Researcher: The target is an HPt domain-containing protein from unclassified Candidatus Melainabacteria: MLDENFQEGFEALRGNFALKLQDKLADLISFEKKLEETNYKLEVLQELYQIIHSISGSSGMFGFSEISEAAHKLEEVLKTVIKGNIIIEPKIINQIKMLLSGLKKEMG

The starting nanobody is: EVQLVESGGGLVQAGGSLGLSCSASGLTFQYARTGWYRQAPGKQREFVARIKFDGSTDYADTVKGRFTISRDNAKNTVYLQMNSLKPEDTAVYYCSSEVVRGVRYWGQGTLVTVSS

All structures and binding effects here are computed predictions, not measurements.

Numbering sequentially along each chain, the first mutant is Phe53Val+Tyr105Glu. The binder's Phe53, in CDR2, rests on target Leu25, Ile29 and Gly108, while its Tyr105, in CDR3, grazes target Gly15 and Leu19. Is predicted binding lower or higher?

Modeller: Far lower, with no reliable pose, so the starting design remains the reference. Valine may be too short to cover that greasy patch, though the new charge at 105 could also matter.

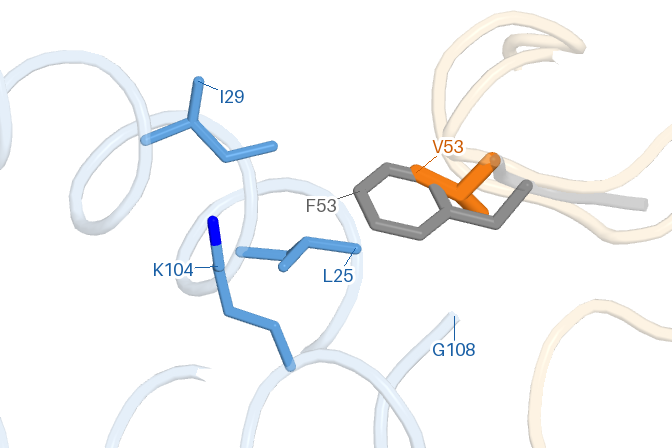
Phe53Val beside target Leu25, Ile29 and Gly108, with the old side chain gray, the new one orange and target residues blue. Throughout, dashed lines are the polar contacts of just the one model drawn; the description keeps to bonds found in a majority of the models.

Researcher: Next is Leu27Phe+Phe53Asn+Arg101Glu. In CDR1, Leu27 brushes target Leu19 and Gln22; in CDR3, Arg101 forms a salt bridge with target Glu106. Harmful or helpful?

Modeller: Very harmful, apparently, and the predicted placement is uncertain. Glutamate would face a like charge, and asparagine would offer little to the nonpolar patch that Phe53 covers.

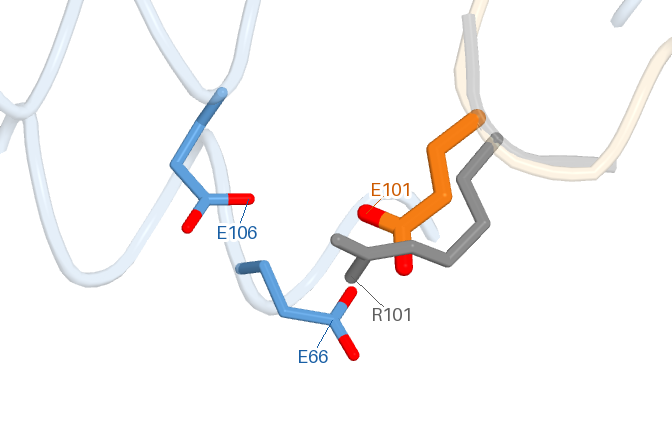
Arg101Glu laid onto the reference pose, near target Glu66 and Glu106.

Researcher: Thr28 in CDR1 hydrogen-bonds through its backbone to target Gln22, and Val103 in CDR3 lies against target Ala18 and Phe64. Does Thr28Ser+Val103Ile help or harm the complex?

Modeller: Neither; the prediction is roughly neutral, and the reference stays. Serine keeps the backbone bond, isoleucine also reaches target Arg14 and Gly15, and binder Tyr31 gains a backbone bond to target Gln22. The extra contact brings no evident benefit.

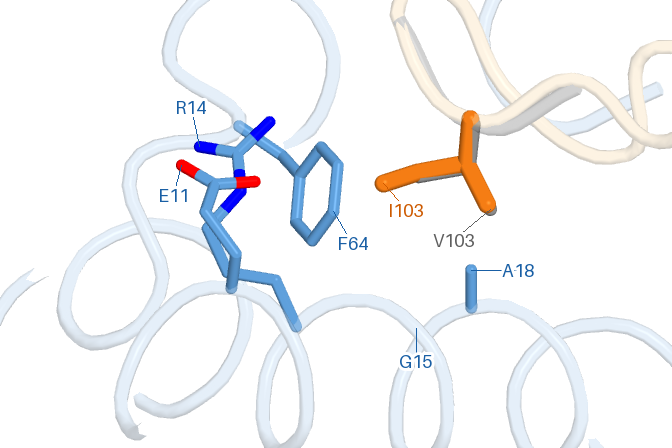
Val103Ile beside target Arg14, Gly15, Ala18 and Phe64.

Researcher: Gln30 in CDR1 has no steady target contact. With Thr28Ser+Gln30Arg+Arg101Lys+Val103Ile, does the binder hold on any differently?

Modeller: Yes, it is predicted to lose hold, without a dependable pose. Two of these edits are neutral together, which points to Gln30Arg or Arg101Lys. Lysine keeps the charge but may lack arginine's reach toward target Glu106.

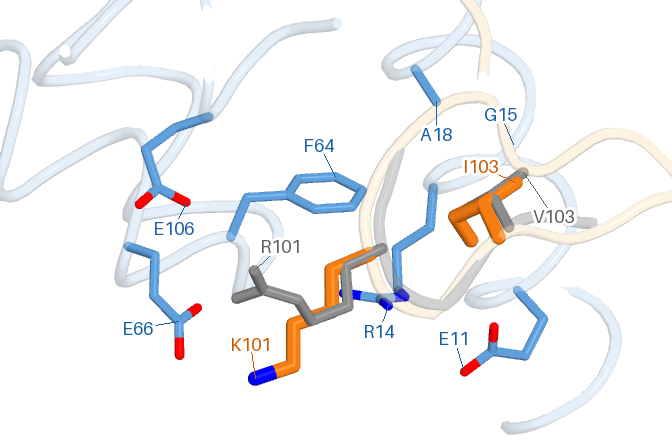
Val103Ile and Arg101Lys with target Ala18, Phe64 and Glu106.

Researcher: Asp58 in CDR2 and Gly102 in CDR3 also lack steady contacts. Does Asp58Ser+Gly102Glu+Val103Tyr improve recognition?

Modeller: Yes, predicted recognition improves, and this becomes the reference. Glu102 forms a salt bridge with target Arg14. Tyr103 still covers target Ala18 and Phe64, reaches Gly15, and hydrogen-bonds to Glu11 and Arg14. Binder Val100 also gains target Leu21, and binder Tyr31 a backbone bond to target Gln22. The CDR3 pair plausibly suits a nonpolar patch with a charged rim, though no edit is isolated.

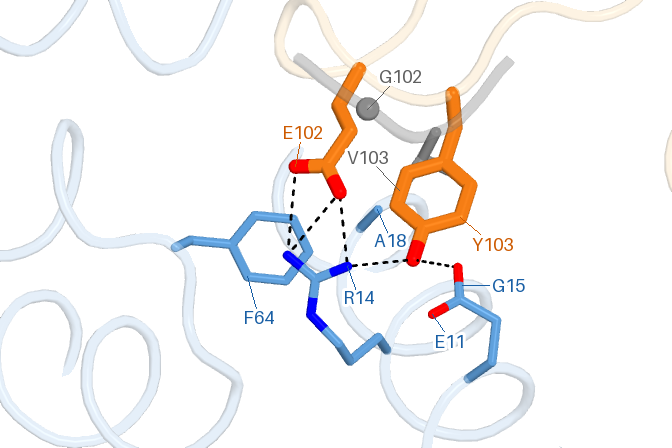
Val103Tyr and Gly102Glu with target Glu11, Arg14, Ala18 and Phe64.

Researcher: I only have budget for improvements. Does Thr28Gly+Tyr31Asn qualify? Both old CDR1 residues bond to target Gln22, and Tyr31 also lies across target Leu25, Ala26 and Ile29.

Modeller: It doesn't; computed binding drops sharply, and no clear pose emerges. Glycine may loosen the loop, while polar asparagine probably suits that hydrophobic helix face poorly.

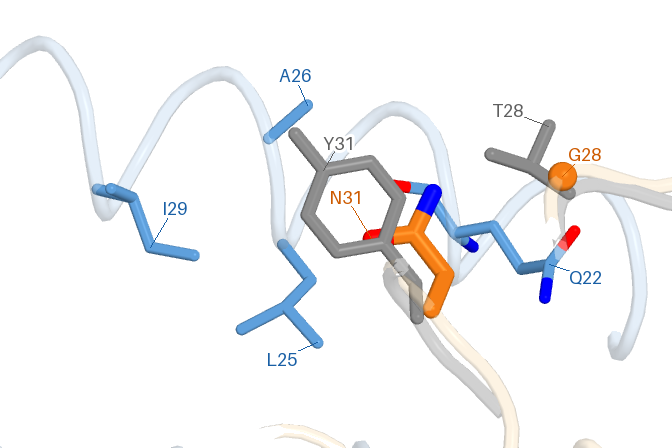
Tyr31Asn and Thr28Gly laid onto the reference pose, by target Gln22, Leu25, Ala26 and Ile29.

Researcher: Binder Gly26, in CDR1, and Tyr105 only skim target Leu19. Is binding lower or higher after Gly26Val+Thr28Gln+Tyr31Ile+Tyr105Ile?

Modeller: Far lower in the prediction, with no trustworthy contacts to explain it. Three simultaneous CDR1 edits might reshape that loop.

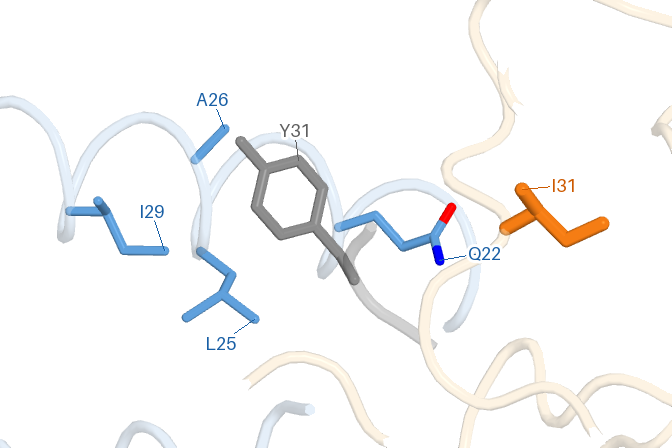
Tyr31Ile laid onto the reference pose, by target Gln22, Leu25, Ala26 and Ile29.

Researcher: Is Leu27Gln+Tyr31Phe+Tyr103Asn harmful or helpful? Leu27 grazes target Gln22, while both tyrosines make broad contact.

Modeller: Apparently very harmful to predicted binding, leaving the pose unresolved. Asparagine probably cannot span from target Phe64 to Glu11 as tyrosine does, but the CDR1 edits may contribute.

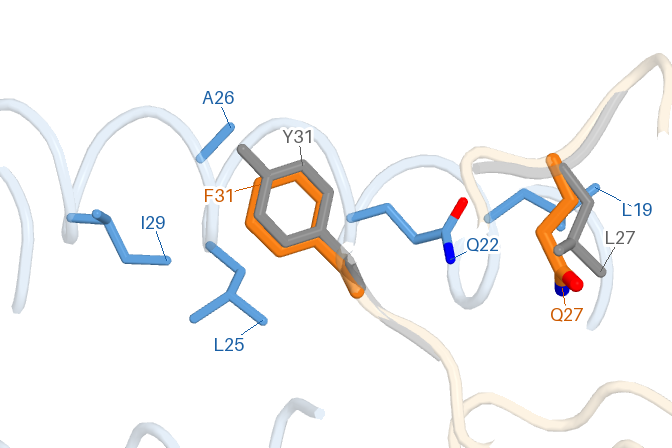
Tyr31Phe and Leu27Gln laid onto the reference pose, near target Leu19, Gln22 and Leu25.

Researcher: In this reference, Phe53 still covers target Leu25, Ile29 and Gly108, but Arg101 only brushes target Lys105 and Gly108. Does Phe53Met+Arg101Glu help or harm the complex?

Modeller: It harms the modelled complex greatly, and placement is unclear. Flexible methionine may replace a flat ring poorly, and glutamate may be repelled by target Glu106.

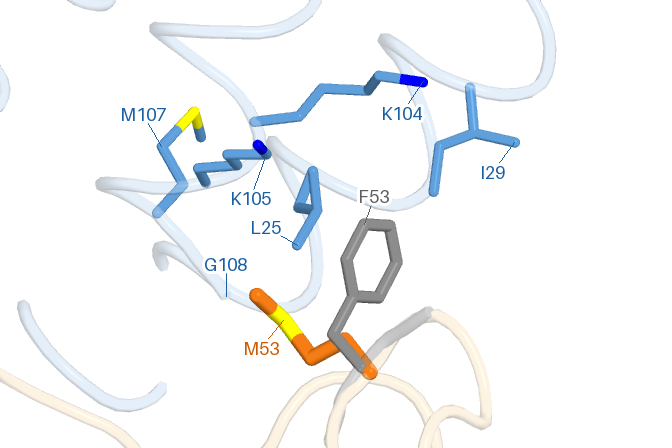
Phe53Met laid onto the reference pose, near target Leu25, Ile29 and Gly108.

Researcher: Gly26Lys+Phe29Ile+Tyr31Val+Phe53Tyr changes both rings that touch target Leu25 and Ile29. Phe29, in CDR1, has no steady contact. Does the binder hold on differently?

Modeller: Yes, it is predicted to hold on better, and becomes the reference. Val31 touches target Gln22, Leu25 and Ala26, Tyr53 meets target Lys104 and Gly108, and binder Glu102 gains target Phe64. Positions 26 and 29 add no contacts. So position 31 needs no ring in this setting, though the contacts don't clearly explain the gain.

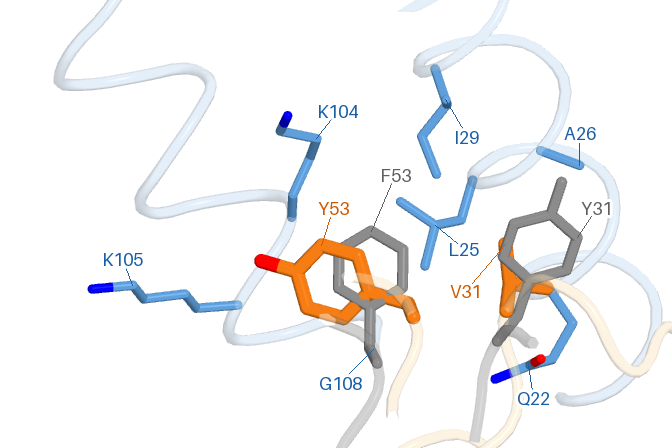
Tyr31Val and Phe53Tyr with target Gln22, Leu25, Ala26, Lys104 and Gly108.

Researcher: Ala32 in CDR1 skims target Gln22, and Arg101 now bonds to the backbone of target Lys105. Does Ala32Ile+Tyr53Glu+Arg101Lys+Tyr103Phe improve recognition?

Modeller: No, predicted recognition worsens greatly. Glu53 has no steady contact, Lys101 loses that bond, and Phe103 stays packed but lacks the hydroxyl to bond with target Glu11 and Arg14. Binder Val31 also leaves target Gln22 and Leu25. New hydrogen bonds from binder Glu102 seem not to compensate.

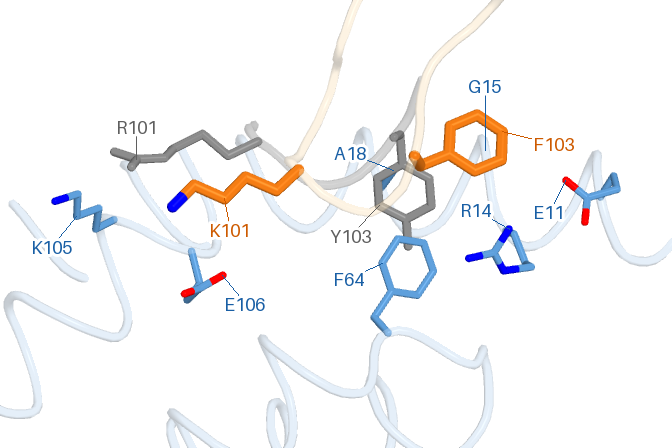
Tyr103Phe and Arg101Lys near target Glu11, Arg14, Lys105 and Glu106, with the old binder laid onto the new pose.

Researcher: Does Lys26Ile+Tyr53Glu earn a place in my budget? Lys26 grazes target Leu19, and Tyr53 leans on target Lys104 and Gly108.

Modeller: It doesn't; expected binding falls steeply, with no settled pose. Despite the nearby target lysine, glutamate probably cannot replace the ring's packing, although the other edit may share the blame.

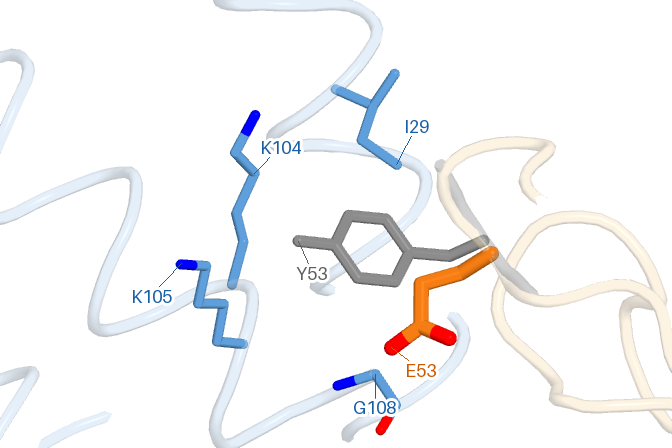
Tyr53Glu laid onto the reference pose, near target Ile29, Lys104 and Gly108.

Researcher: Gln30 now lightly touches target Ala26 and Ile29, and Glu98 in CDR3 has no steady contact. Is binding lower or higher after Gln30Glu+Glu98Leu?

Modeller: Higher, as modelled, and both edits join the reference. Glu30 only grazes target Ile29, and Leu98 makes no steady contact. Elsewhere, binder Tyr53 and Arg101 gain packing against target Lys105 and Glu106, respectively. The effect may be indirect, through loop shape.

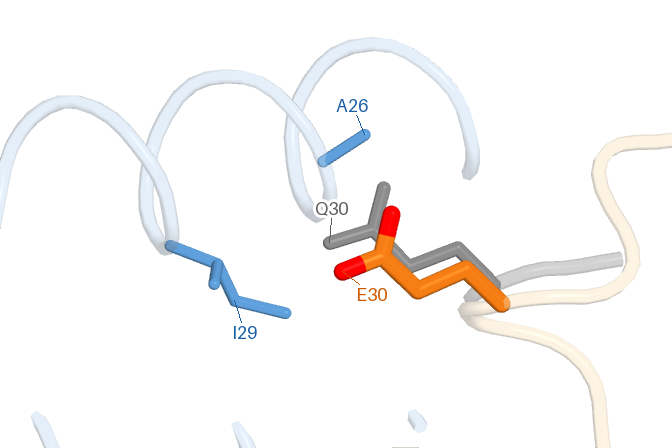
Gln30Glu beside target Ala26 and Ile29.

Researcher: Is Leu27Ser+Val100Ile harmful or helpful? Leu27 brushes target Gln22, and Val100 in CDR3 sits among target Ala18, Leu21, Phe64 and Ile67.

Modeller: Helpful, the prediction suggests, making this the reference. Ser27 contacts target Gln22 and hydrogen-bonds to Asp23. Ile100 trades target Ile67 for Gln22 and Met107. Binder Thr28 exchanges its backbone bond to target Gln22 for a side-chain one, and binder Arg101 gains target Met107 and a bond to the Lys105 backbone. A polar partner at the edge and a fuller hydrophobic pocket may both contribute.

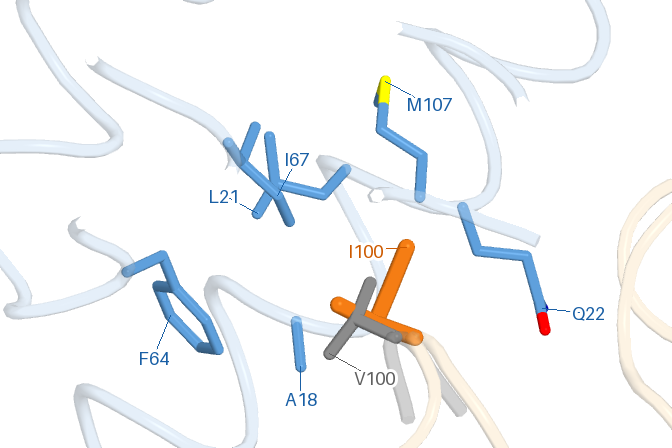
Val100Ile among target Ala18, Leu21, Gln22, Phe64, Ile67 and Met107.

Researcher: Tyr53Arg+Arg101Glu+Glu102Gln+Tyr103Gly replaces two contacting rings and the salt-bridge partners of target Glu106 and Arg14. Does it help or harm the complex?

Modeller: It is predicted to do great harm, with no credible pose. Likely causes include the lost charge pairs, the missing side chain over target Ala18 and Phe64, and an arginine beside target Lys104.

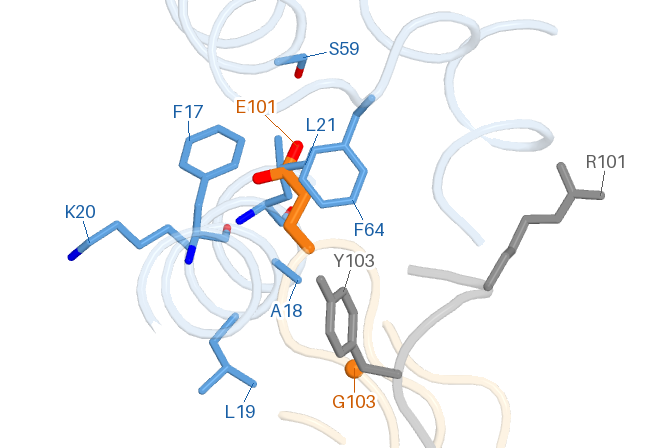
Tyr103Gly and Arg101Glu laid onto the reference pose, with target Ala18, Leu21 and Phe64.

Researcher: Glu30 now just skims target Ala26. Does Glu30Gln+Tyr53Arg+Arg101Lys+Tyr103Leu change the binder's hold?

Modeller: Yes, its predicted hold is much weaker and its position uncertain. Leucine cannot make Tyr103's side-chain hydrogen bonds, and lysine may not reproduce Arg101's contacts along target Lys105 to Gly108, but the effects cannot be separated.

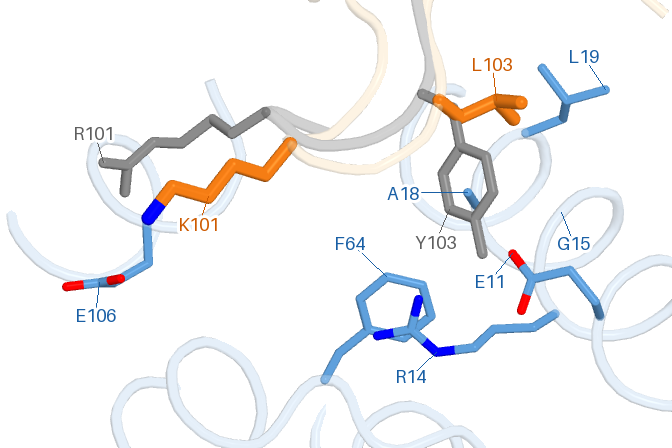
Tyr103Leu and Arg101Lys laid onto the reference pose, near target Glu11, Arg14, Phe64 and Glu106.

Researcher: Ser27 bonds to target Asp23, and Arg33 in CDR1 bonds to the backbone of target Gly108. Does Ser27Gly+Arg33Lys improve recognition?

Modeller: No, computed recognition is far worse. Both bonds disappear, leaving only glancing contacts. Binder Thr28 and Arg101 also lose their bonds to target Gln22 and Lys105, suggesting that these polar contacts support one another.

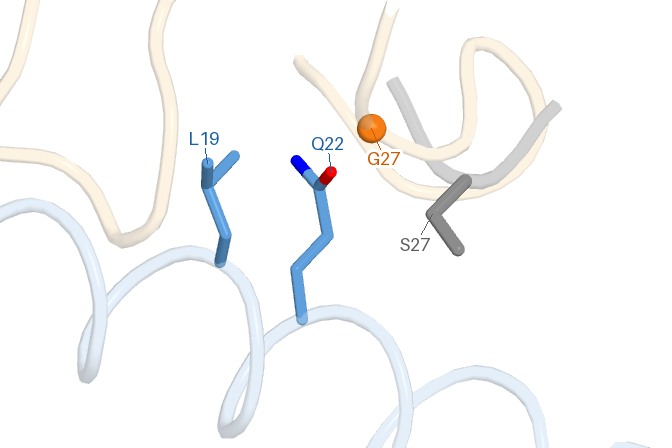
Ser27Gly near target Leu19 and Gln22, with the old binder laid onto the new pose.

Researcher: Which design comes out best?

Modeller: The one accumulating Asp58Ser+Gly102Glu+Val103Tyr, Gly26Lys+Phe29Ile+Tyr31Val+Phe53Tyr, Gln30Glu+Glu98Leu and Leu27Ser+Val100Ile. Its modelled interface is confident, and its predicted binding is far better than the starting design's.

Its sequence is: EVQLVESGGGLVQAGGSLGLSCSASKSTIEVARTGWYRQAPGKQREFVARIKYDGSTSYADTVKGRFTISRDNAKNTVYLQMNSLKPEDTAVYYCSSLVIREYRYWGQGTLVTVSS

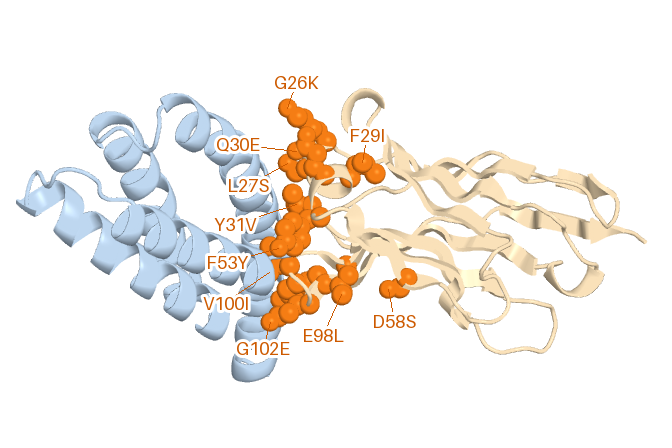
The final complex, with the target pale blue, the binder pale orange and side chains that differ from the start as orange spheres.

Researcher: What does this target want from a binder?

Modeller: The predictions favor a hydrophobic CDR3 center, with Val99 and Ile100 covering target Ala18, Leu19, Leu21, Phe64 and Met107. Beside it they favor matched polar groups: Arg101 for target Glu106, Glu102 for target Arg14, and Tyr103, whose ring packs while its hydroxyl can bond to target Glu11 and Arg14.

In CDR1, they favor small hydroxyl side chains at 27 and 28 for target Asp23 and Gln22, valine at 31 against target Leu25 and Ala26, and Arg33 for the backbone of target Gly108. In CDR2, they favor an aromatic ring at 53.

They argue against losing that ring, replacing Tyr103, putting glutamate at 101, shortening the interface arginines to lysine, or placing glycine at 27 or 28. Every mutant combines edits, so these single-position preferences remain inferences.